# Designing a minibinder for V-type proton ATPase subunit E

The target is V-type proton ATPase subunit E from the PVC group.

Target sequence: MAEELKHLIEQIQKEGVEKANEQAETIISQAKGKAAKIIAEAEEKSNAALAKAKTESEAFAERSVKTLEQAARDLLITVGQGCEKVVTAVLGKEVDGALSGNVLEKMITSAVAMGSGSVQLVVSENDKAALTSYCASIAKSSGQSIELTSDSEILSGFKVSFKDKNVYLDYTGEAVAEALATFLRPELAKTVSVVAREQLTNA

Starting binder: SDPFEVPHYFIDPNDKDNGGVKVVTMRFLPNGNDEEEAGRSVASQVTDDEEEKEELVEFLKWVVRMWRMIFRILLPKL

The predicted pose of the binder on its target:
Amino acid sequence: MAEELKHLIEQIQKEGVEKANEQAETIISQAKGKAAKIIAEAEEKSNAALAKAKTESEAFAERSVKTLEQAARDLLITVGQGCEKVVTAVLGKEVDGALSGNVLEKMITSAVAMGSGSVQLVVSENDKAALTSYCASIAKSSGQSIELTSDSEILSGFKVSFKDKNVYLDYTGEAVAEALATFLRPELAKTVSVVAREQLTNA
Amino acid sequence: SDPFEVPHYFIDPNDKDNGGVKVVTMRFLPNGNDEEEAGRSVASQVTDDEEEKEELVEFLKWVVRMWRMIFRILLPKL
Repeated sequence: MAEELKHLIEQIQKEGVEKANEQAETIISQAKGKAAKIIAEAEEKSNAALAKAKTESEAFAERSVKTLEQAARDLLITVGQGCEKVVTAVLGKEVDGALSGNVLEKMITSAVAMGSGSVQLVVSENDKAALTSYCASIAKSSGQSIELTSDSEILSGFKVSFKDKNVYLDYTGEAVAEALATFLRPELAKTVSVVAREQLTNA
Repeated sequence: SDPFEVPHYFIDPNDKDNGGVKVVTMRFLPNGNDEEEAGRSVASQVTDDEEEKEELVEFLKWVVRMWRMIFRILLPKL
């Protein structure tokens, strides 16, 4: 009788422990399942964020390269224009010095000889003072009419009008310098291209 | 060698848009002997009258020689 009751109590305790262990295993299994799901979702979000960041980074790099290429082209245009202005200014100073004295007188004498009637000359204010007696001498010896006037915008050289031909010629220092700069432009552009290639290949 | 390009200004009283001025660019070699060809090219653009063309060609040949003289004076100094 006492042994049978003791055995029943042990049976109940054994079943209670087994049920508790089964419940504990279920709880642990569910917790592990939730943890795995959280980790999988975190990995998916992380991978998506990395993929998006990579795509955006590649797009930015591509746009940046194109922007840099455009800026480089704009800079080369600006430098070329600046070089052209410097060349013209340097030529202008040399031409102004050369279109004076004997050279200027020789040019004017030749231009007057081409006119068969009235010739109009426009010179600088300074050259008008220097050329008044020279032009009067030419007019007297040739019998031609020479009209000598000045223009404050002319620094050197002259403009000549031939009324009998309905044409005028611009031999001002500015016009001569521009003609020389135009003549030299292909050689300057070639030199700039060589220098630009050397700089780019050294980058 | 490369040719020179120089504008020339012809008075045309009937051309109101440019103040009565027609601009024709003449091309010629700095050290060549192409003054007649250059002059004739410009003259043909200005007039169709053969007598006027021949007179203008002689004038323009002188214009080429003047420019060549200017460049021969200036280019060695540069």

All structures and binding outcomes here come from computed models of the complex, and none is measured.

## Step 1: Y9D

Problem: The starting binder is the first parent sequence, meaning the best design so far. What happens when Tyr9, in its first strand, becomes aspartate?

Solution: Y9D is predicted to diminish binding greatly and is discarded. Tyr9 lies against target Tyr168, and their backbones are hydrogen-bonded. The variant cannot be placed reliably on the target, perhaps because aspartate is charged and poorly suited to strands.

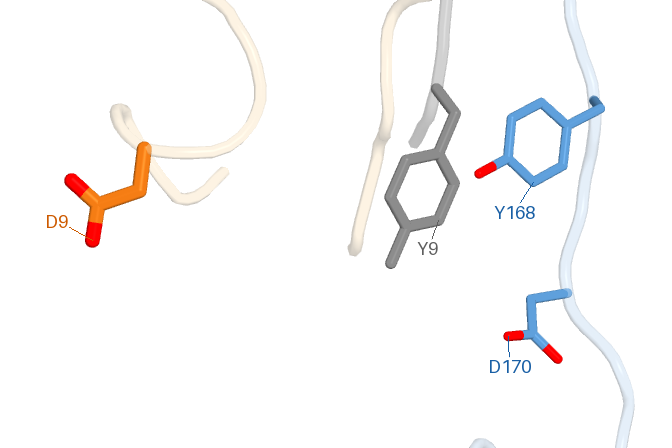
Y9D is overlaid on the parent's pose, with the old side chain gray, the new one orange, and target Tyr168 and Asp170 blue. In every panel, a dashed line is a polar contact in that particular model; the text counts only contacts that most of the models share.

## Step 2: E51D

Problem: Does shortening Glu51 to aspartate, in the binder's second helix, matter?

Solution: E51D leaves predicted binding about the same, so the parent sequence stays. Neither residue touches the target consistently, and the negative charge is conserved.

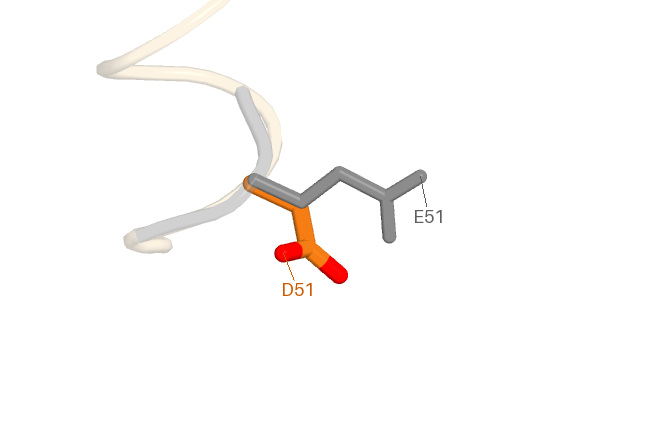
E51D is shown with no target residue near enough to draw.

## Step 3: I11H

Problem: What follows when histidine replaces Ile11 in the binder's first strand?

Solution: Little change in binding is predicted, and I11H is not kept. Both residues rest against target Asn166 and hydrogen-bond to it backbone to backbone, an interaction that need not depend on a particular side chain.

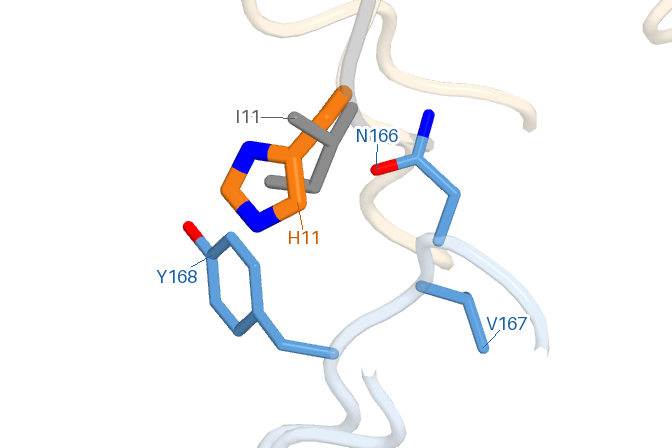
I11H appears beside target Asn166, Val167 and Tyr168.

## Step 4: Y9L

Problem: How does leucine fare in place of binder Tyr9?

Solution: Y9L is predicted to leave binding roughly unchanged and is not adopted. Leucine loses the packing and backbone bond with target Tyr168. Elsewhere, binder Met69 gains target Met107, while binder Val63 loses target Leu169. Tyrosine thus seems dispensable, suggesting that the trouble in step 1 lies with aspartate itself.

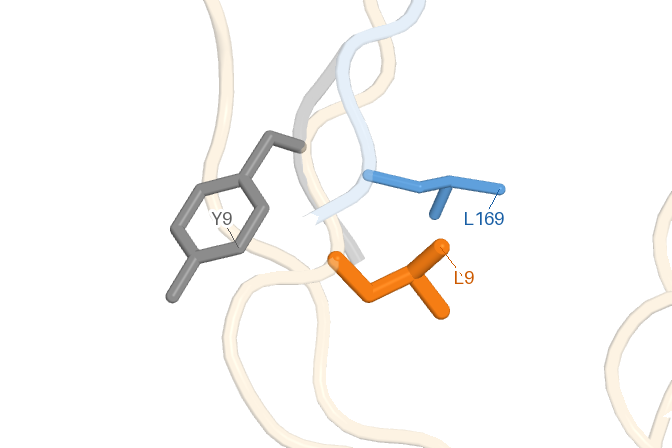
Y9L is shown near target Leu169, with the old binder overlaid on the new pose.

## Step 5: V63L

Problem: What does enlarging Val63 to leucine do in the binder's second helix?

Solution: V63L is predicted to diminish binding sharply, so valine stays. Val63 sits against target Leu169, whereas the variant has no dependable placement. There may be too little room here for a longer side chain.

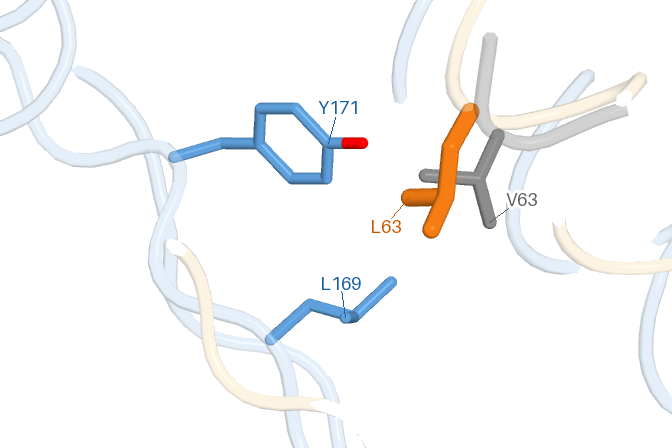
V63L is drawn with target Leu169 and Tyr171.

## Step 6: F4D

Problem: Suppose Phe4, in the binder's first strand, becomes aspartate. How does binding respond?

Solution: Predicted binding is greatly diminished, and F4D is dropped. Phe4 meets the ring of target Phe183, but the variant's position on the target is uncertain. A charged carboxylate is probably a poor partner for that nonpolar surface.

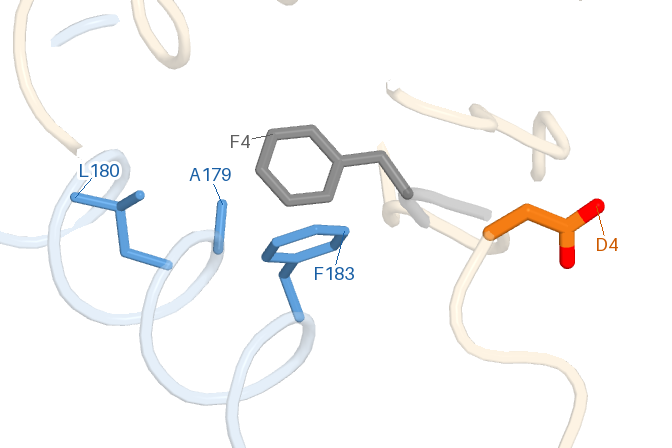
F4D is shown with target Ala179, Leu180 and Phe183.

## Step 7: I70A

Problem: What is the effect of alanine in place of Ile70, in the binder's second helix?

Solution: I70A is predicted to diminish binding and is set aside. Isoleucine fits among target Met107, Tyr171 and Val176, while alanine only grazes Met107. Binder Trp62 also loses target Ser110 and Ala111. New contacts from binder Asp2 and Met66 apparently cannot make up for the lost packing.

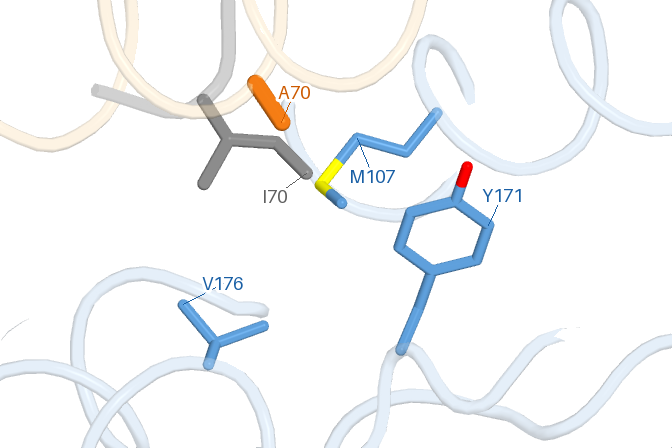
I70A appears among target Met107, Tyr171 and Val176.

## Step 8: F59E

Problem: How does glutamate compare with Phe59 in the binder's second helix?

Solution: F59E diminishes predicted binding, so the parent sequence stands. Phenylalanine touches target Phe162, Lys165 and Val167. Glutamate keeps only Lys165, forming a salt bridge with it, and the hydrogen bonds from binder Tyr9 and Trp62 to the target disappear. The ion pair seems worth less than the ring's broad nonpolar contact.

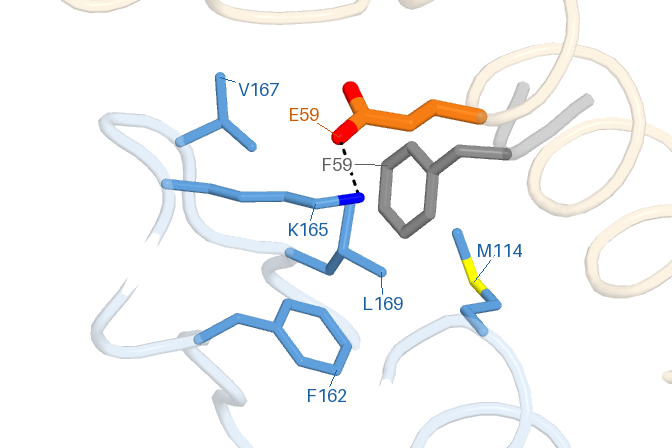
F59E is drawn with target residues including Phe162, Lys165 and Val167.

## Step 9: W62L

Problem: What happens when Trp62, in the binder's second helix, becomes leucine?

Solution: W62L is predicted to boost binding and enters the parent sequence. Tryptophan hydrogen-bonds to target Ser110 and also touches Ala111, Met114, Phe162 and Leu169; leucine retains only Met114. However, binder Met66 now reaches target Ala111 and Met114, and binder Leu74 trades target Val95 and Leu180 for Leu99. Removing the bulky ring may let the helix settle more comfortably.

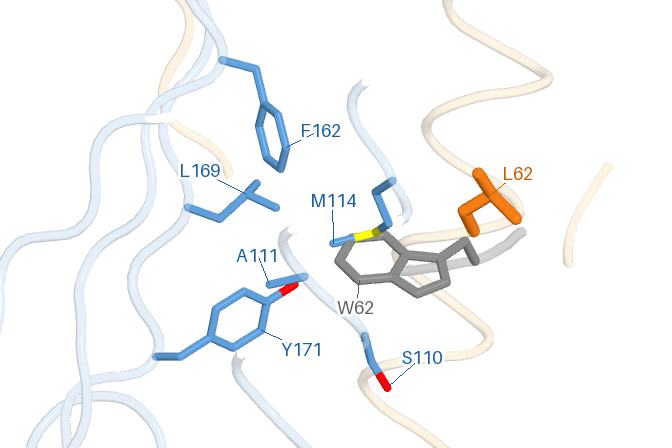
W62L is shown with target residues including Ser110, Ala111 and Met114.

## Step 10: F59V

Problem: With Leu62 in place, what does valine do at binder position 59?

Solution: F59V is predicted to diminish binding severely and is rejected. Phe59 now spans target Met114, Phe162, Lys165 and Val167, but valine reaches only Lys165. Binder His8, Ile11 and Leu74 lose contacts too. As with glutamate, the likely cost is the missing ring, so being nonpolar is not enough.

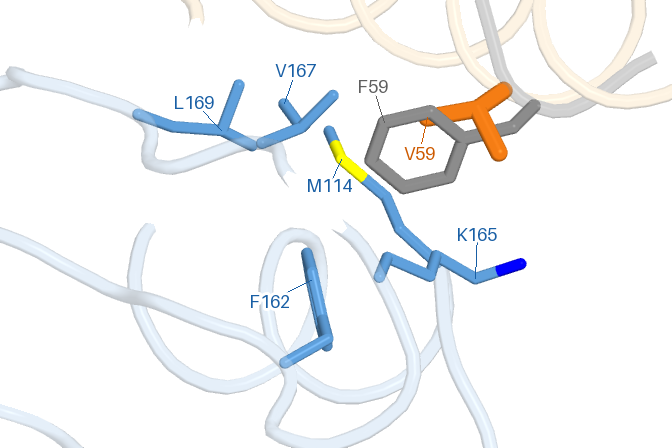
F59V appears with target Met114, Phe162, Lys165, Val167 and Leu169.

## Step 11: F71M

Problem: How does methionine perform in place of Phe71, in the binder's second helix?

Solution: Predicted binding holds about level, and F71M is not retained. Phenylalanine contacts target Ala179 and Leu180, whereas methionine contacts Phe183. This looks like an even exchange of nonpolar partners.

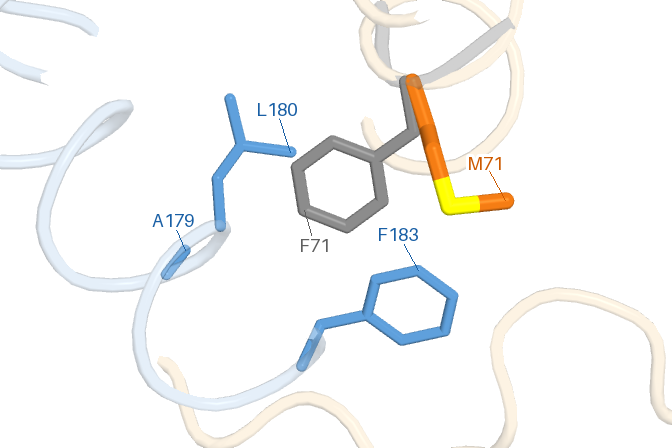
F71M is drawn beside target Ala179, Leu180 and Phe183.

## Step 12: F4I

Problem: What results from changing binder Phe4 to isoleucine?

Solution: A boost in binding is predicted, and F4I is carried forward. Isoleucine preserves the contact with target Phe183. Binder Phe71 now reaches that ring too, and binder Leu74 and Leu78 gain target Leu180. Unlike aspartate, isoleucine is nonpolar and suits strands, and its smaller size may let neighbors draw closer.

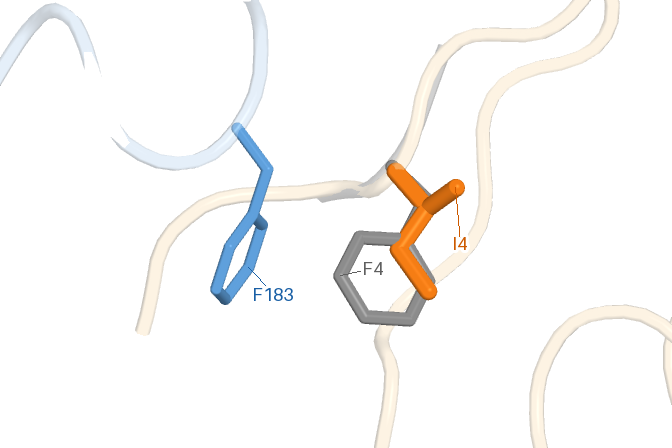
F4I is shown next to target Phe183.

## Step 13: L74M

Problem: Does replacing Leu74 with methionine, late in the binder's second helix, change binding?

Solution: L74M is predicted to make little difference, so leucine remains. Methionine keeps target Leu180 and adds Ala98 and Leu99, while binder Ile70 and Lys77 gain target Val176 and Ala98, respectively. The contacts do not explain why no benefit follows.

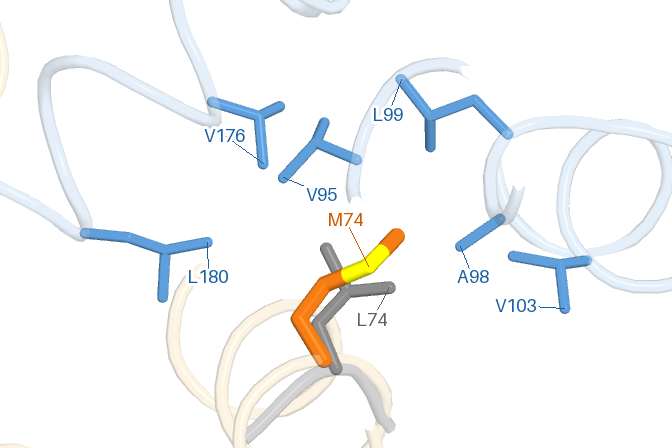
L74M appears with target residues including Ala98, Leu99 and Leu180.

## Step 14: F71M

Problem: What does the F71M mutation do now that the parent sequence carries Ile4?

Solution: Here it is predicted to diminish binding, and Phe71 stays. The ring now covers target Ala179, Leu180 and Phe183. Methionine misses Phe183, and binder Leu74 and Leu78 lose target Leu180. These are the contacts that came with F4I, which may be why the outcome differs from step 11.

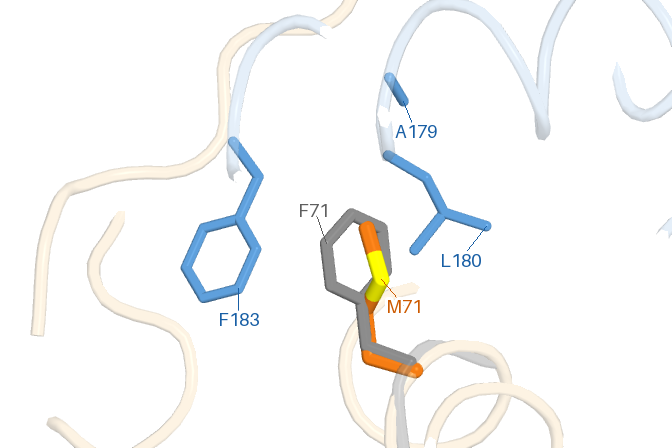
F71M is shown against target Ala179, Leu180 and Phe183.

## Step 15: H8V

Problem: What happens if valine replaces His8 in the binder's first strand?

Solution: H8V boosts predicted binding and joins the parent sequence. Histidine only brushes target Leu169, whereas valine nestles against it. A nonpolar, strand-favoring side chain plausibly suits this leucine better than a polar ring does.

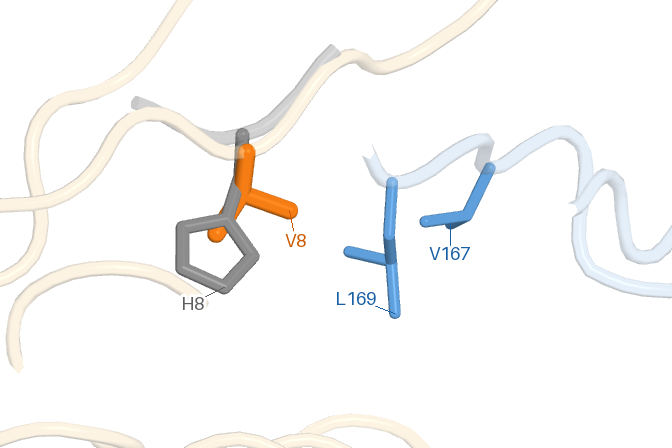
H8V is drawn with target Val167 and Leu169.

## Step 16: F59E

Problem: How does F59E fare in a binder carrying Ile4, Val8 and Leu62?

Solution: The mutation is again predicted to diminish binding and is discarded. Glutamate forms its salt bridge with target Lys165 but gives up Met114, Phe162 and Val167. Binder Tyr9 gains target Asp170, while binder Ile73 loses target Lys106. The patch still appears to prefer a large nonpolar ring.

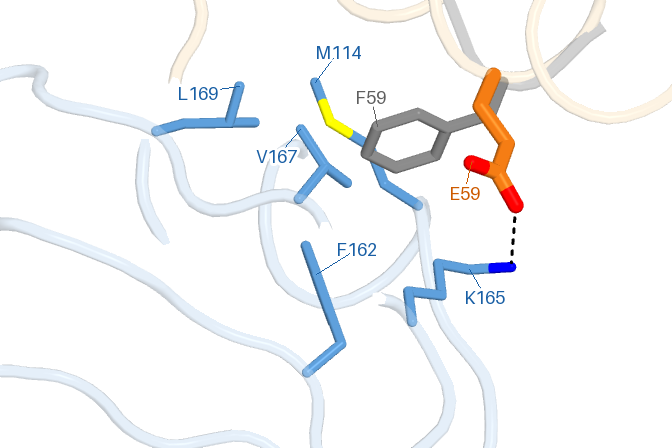
F59E appears beside target Met114, Phe162, Lys165, Val167 and Leu169.

## Step 17: L78A

Problem: What does alanine do in place of Leu78, in the binder's terminal loop?

Solution: L78A is predicted to be about neutral for binding and is not adopted. Leucine touches target Leu91, Glu94 and Leu180, while alanine makes no lasting contact. Binder Leu75 gains target Phe183, and binder Ile73 loses target Lys106. Contacts at a chain end may contribute little because such ends are often mobile.

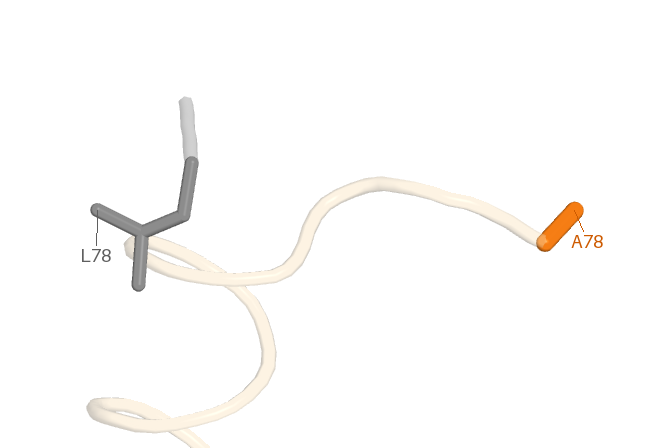
L78A is shown with the old binder overlaid on the new pose and no target residue close enough to draw.

## What this target wants from a binder

The best design combines F4I, H8V and W62L. It is predicted to bind far better than the start, and its interface is modelled with confidence.

Final binder: SDPIEVPVYFIDPNDKDNGGVKVVTMRFLPNGNDEEEAGRSVASQVTDDEEEKEELVEFLKLVVRMWRMIFRILLPKL

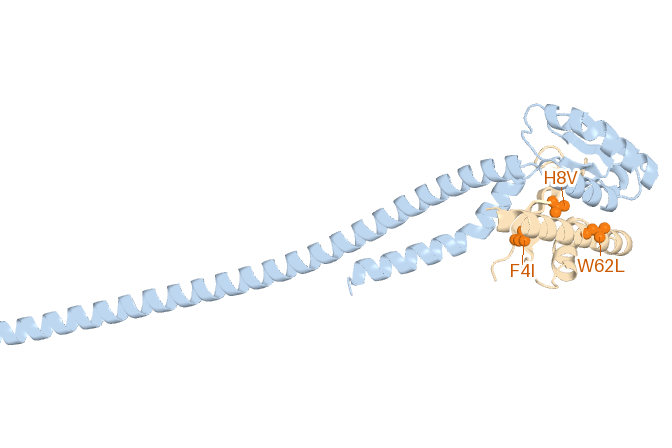
The final complex shows the target in pale blue and the binder in pale orange, with the side chains from F4I, H8V and W62L as orange spheres.

The predictions favor a largely nonpolar interface built from a strand and a helix. Binder strand positions 9 and 11 pair through their backbones with target Tyr168 and Asn166, and tolerate leucine and histidine, respectively. Branched nonpolar side chains are favored at position 4, against target Phe183, and position 8, against target Leu169.

On the binder helix, the models favor phenylalanine at 59, beside target Phe162, and at 71, beside target Leu180 and Phe183. They prefer leucine to tryptophan at 62, valine to leucine at 63, and isoleucine to alanine at 70. Binder Met66 and Trp67 also make broad contact but are untested, while positions 74 and 78 accept the substitutions tried.

The predictions argue against aspartate at binder positions 4 and 9, against giving up the ring at 59 even for a salt bridge, and against judging a mutation by its own contacts alone.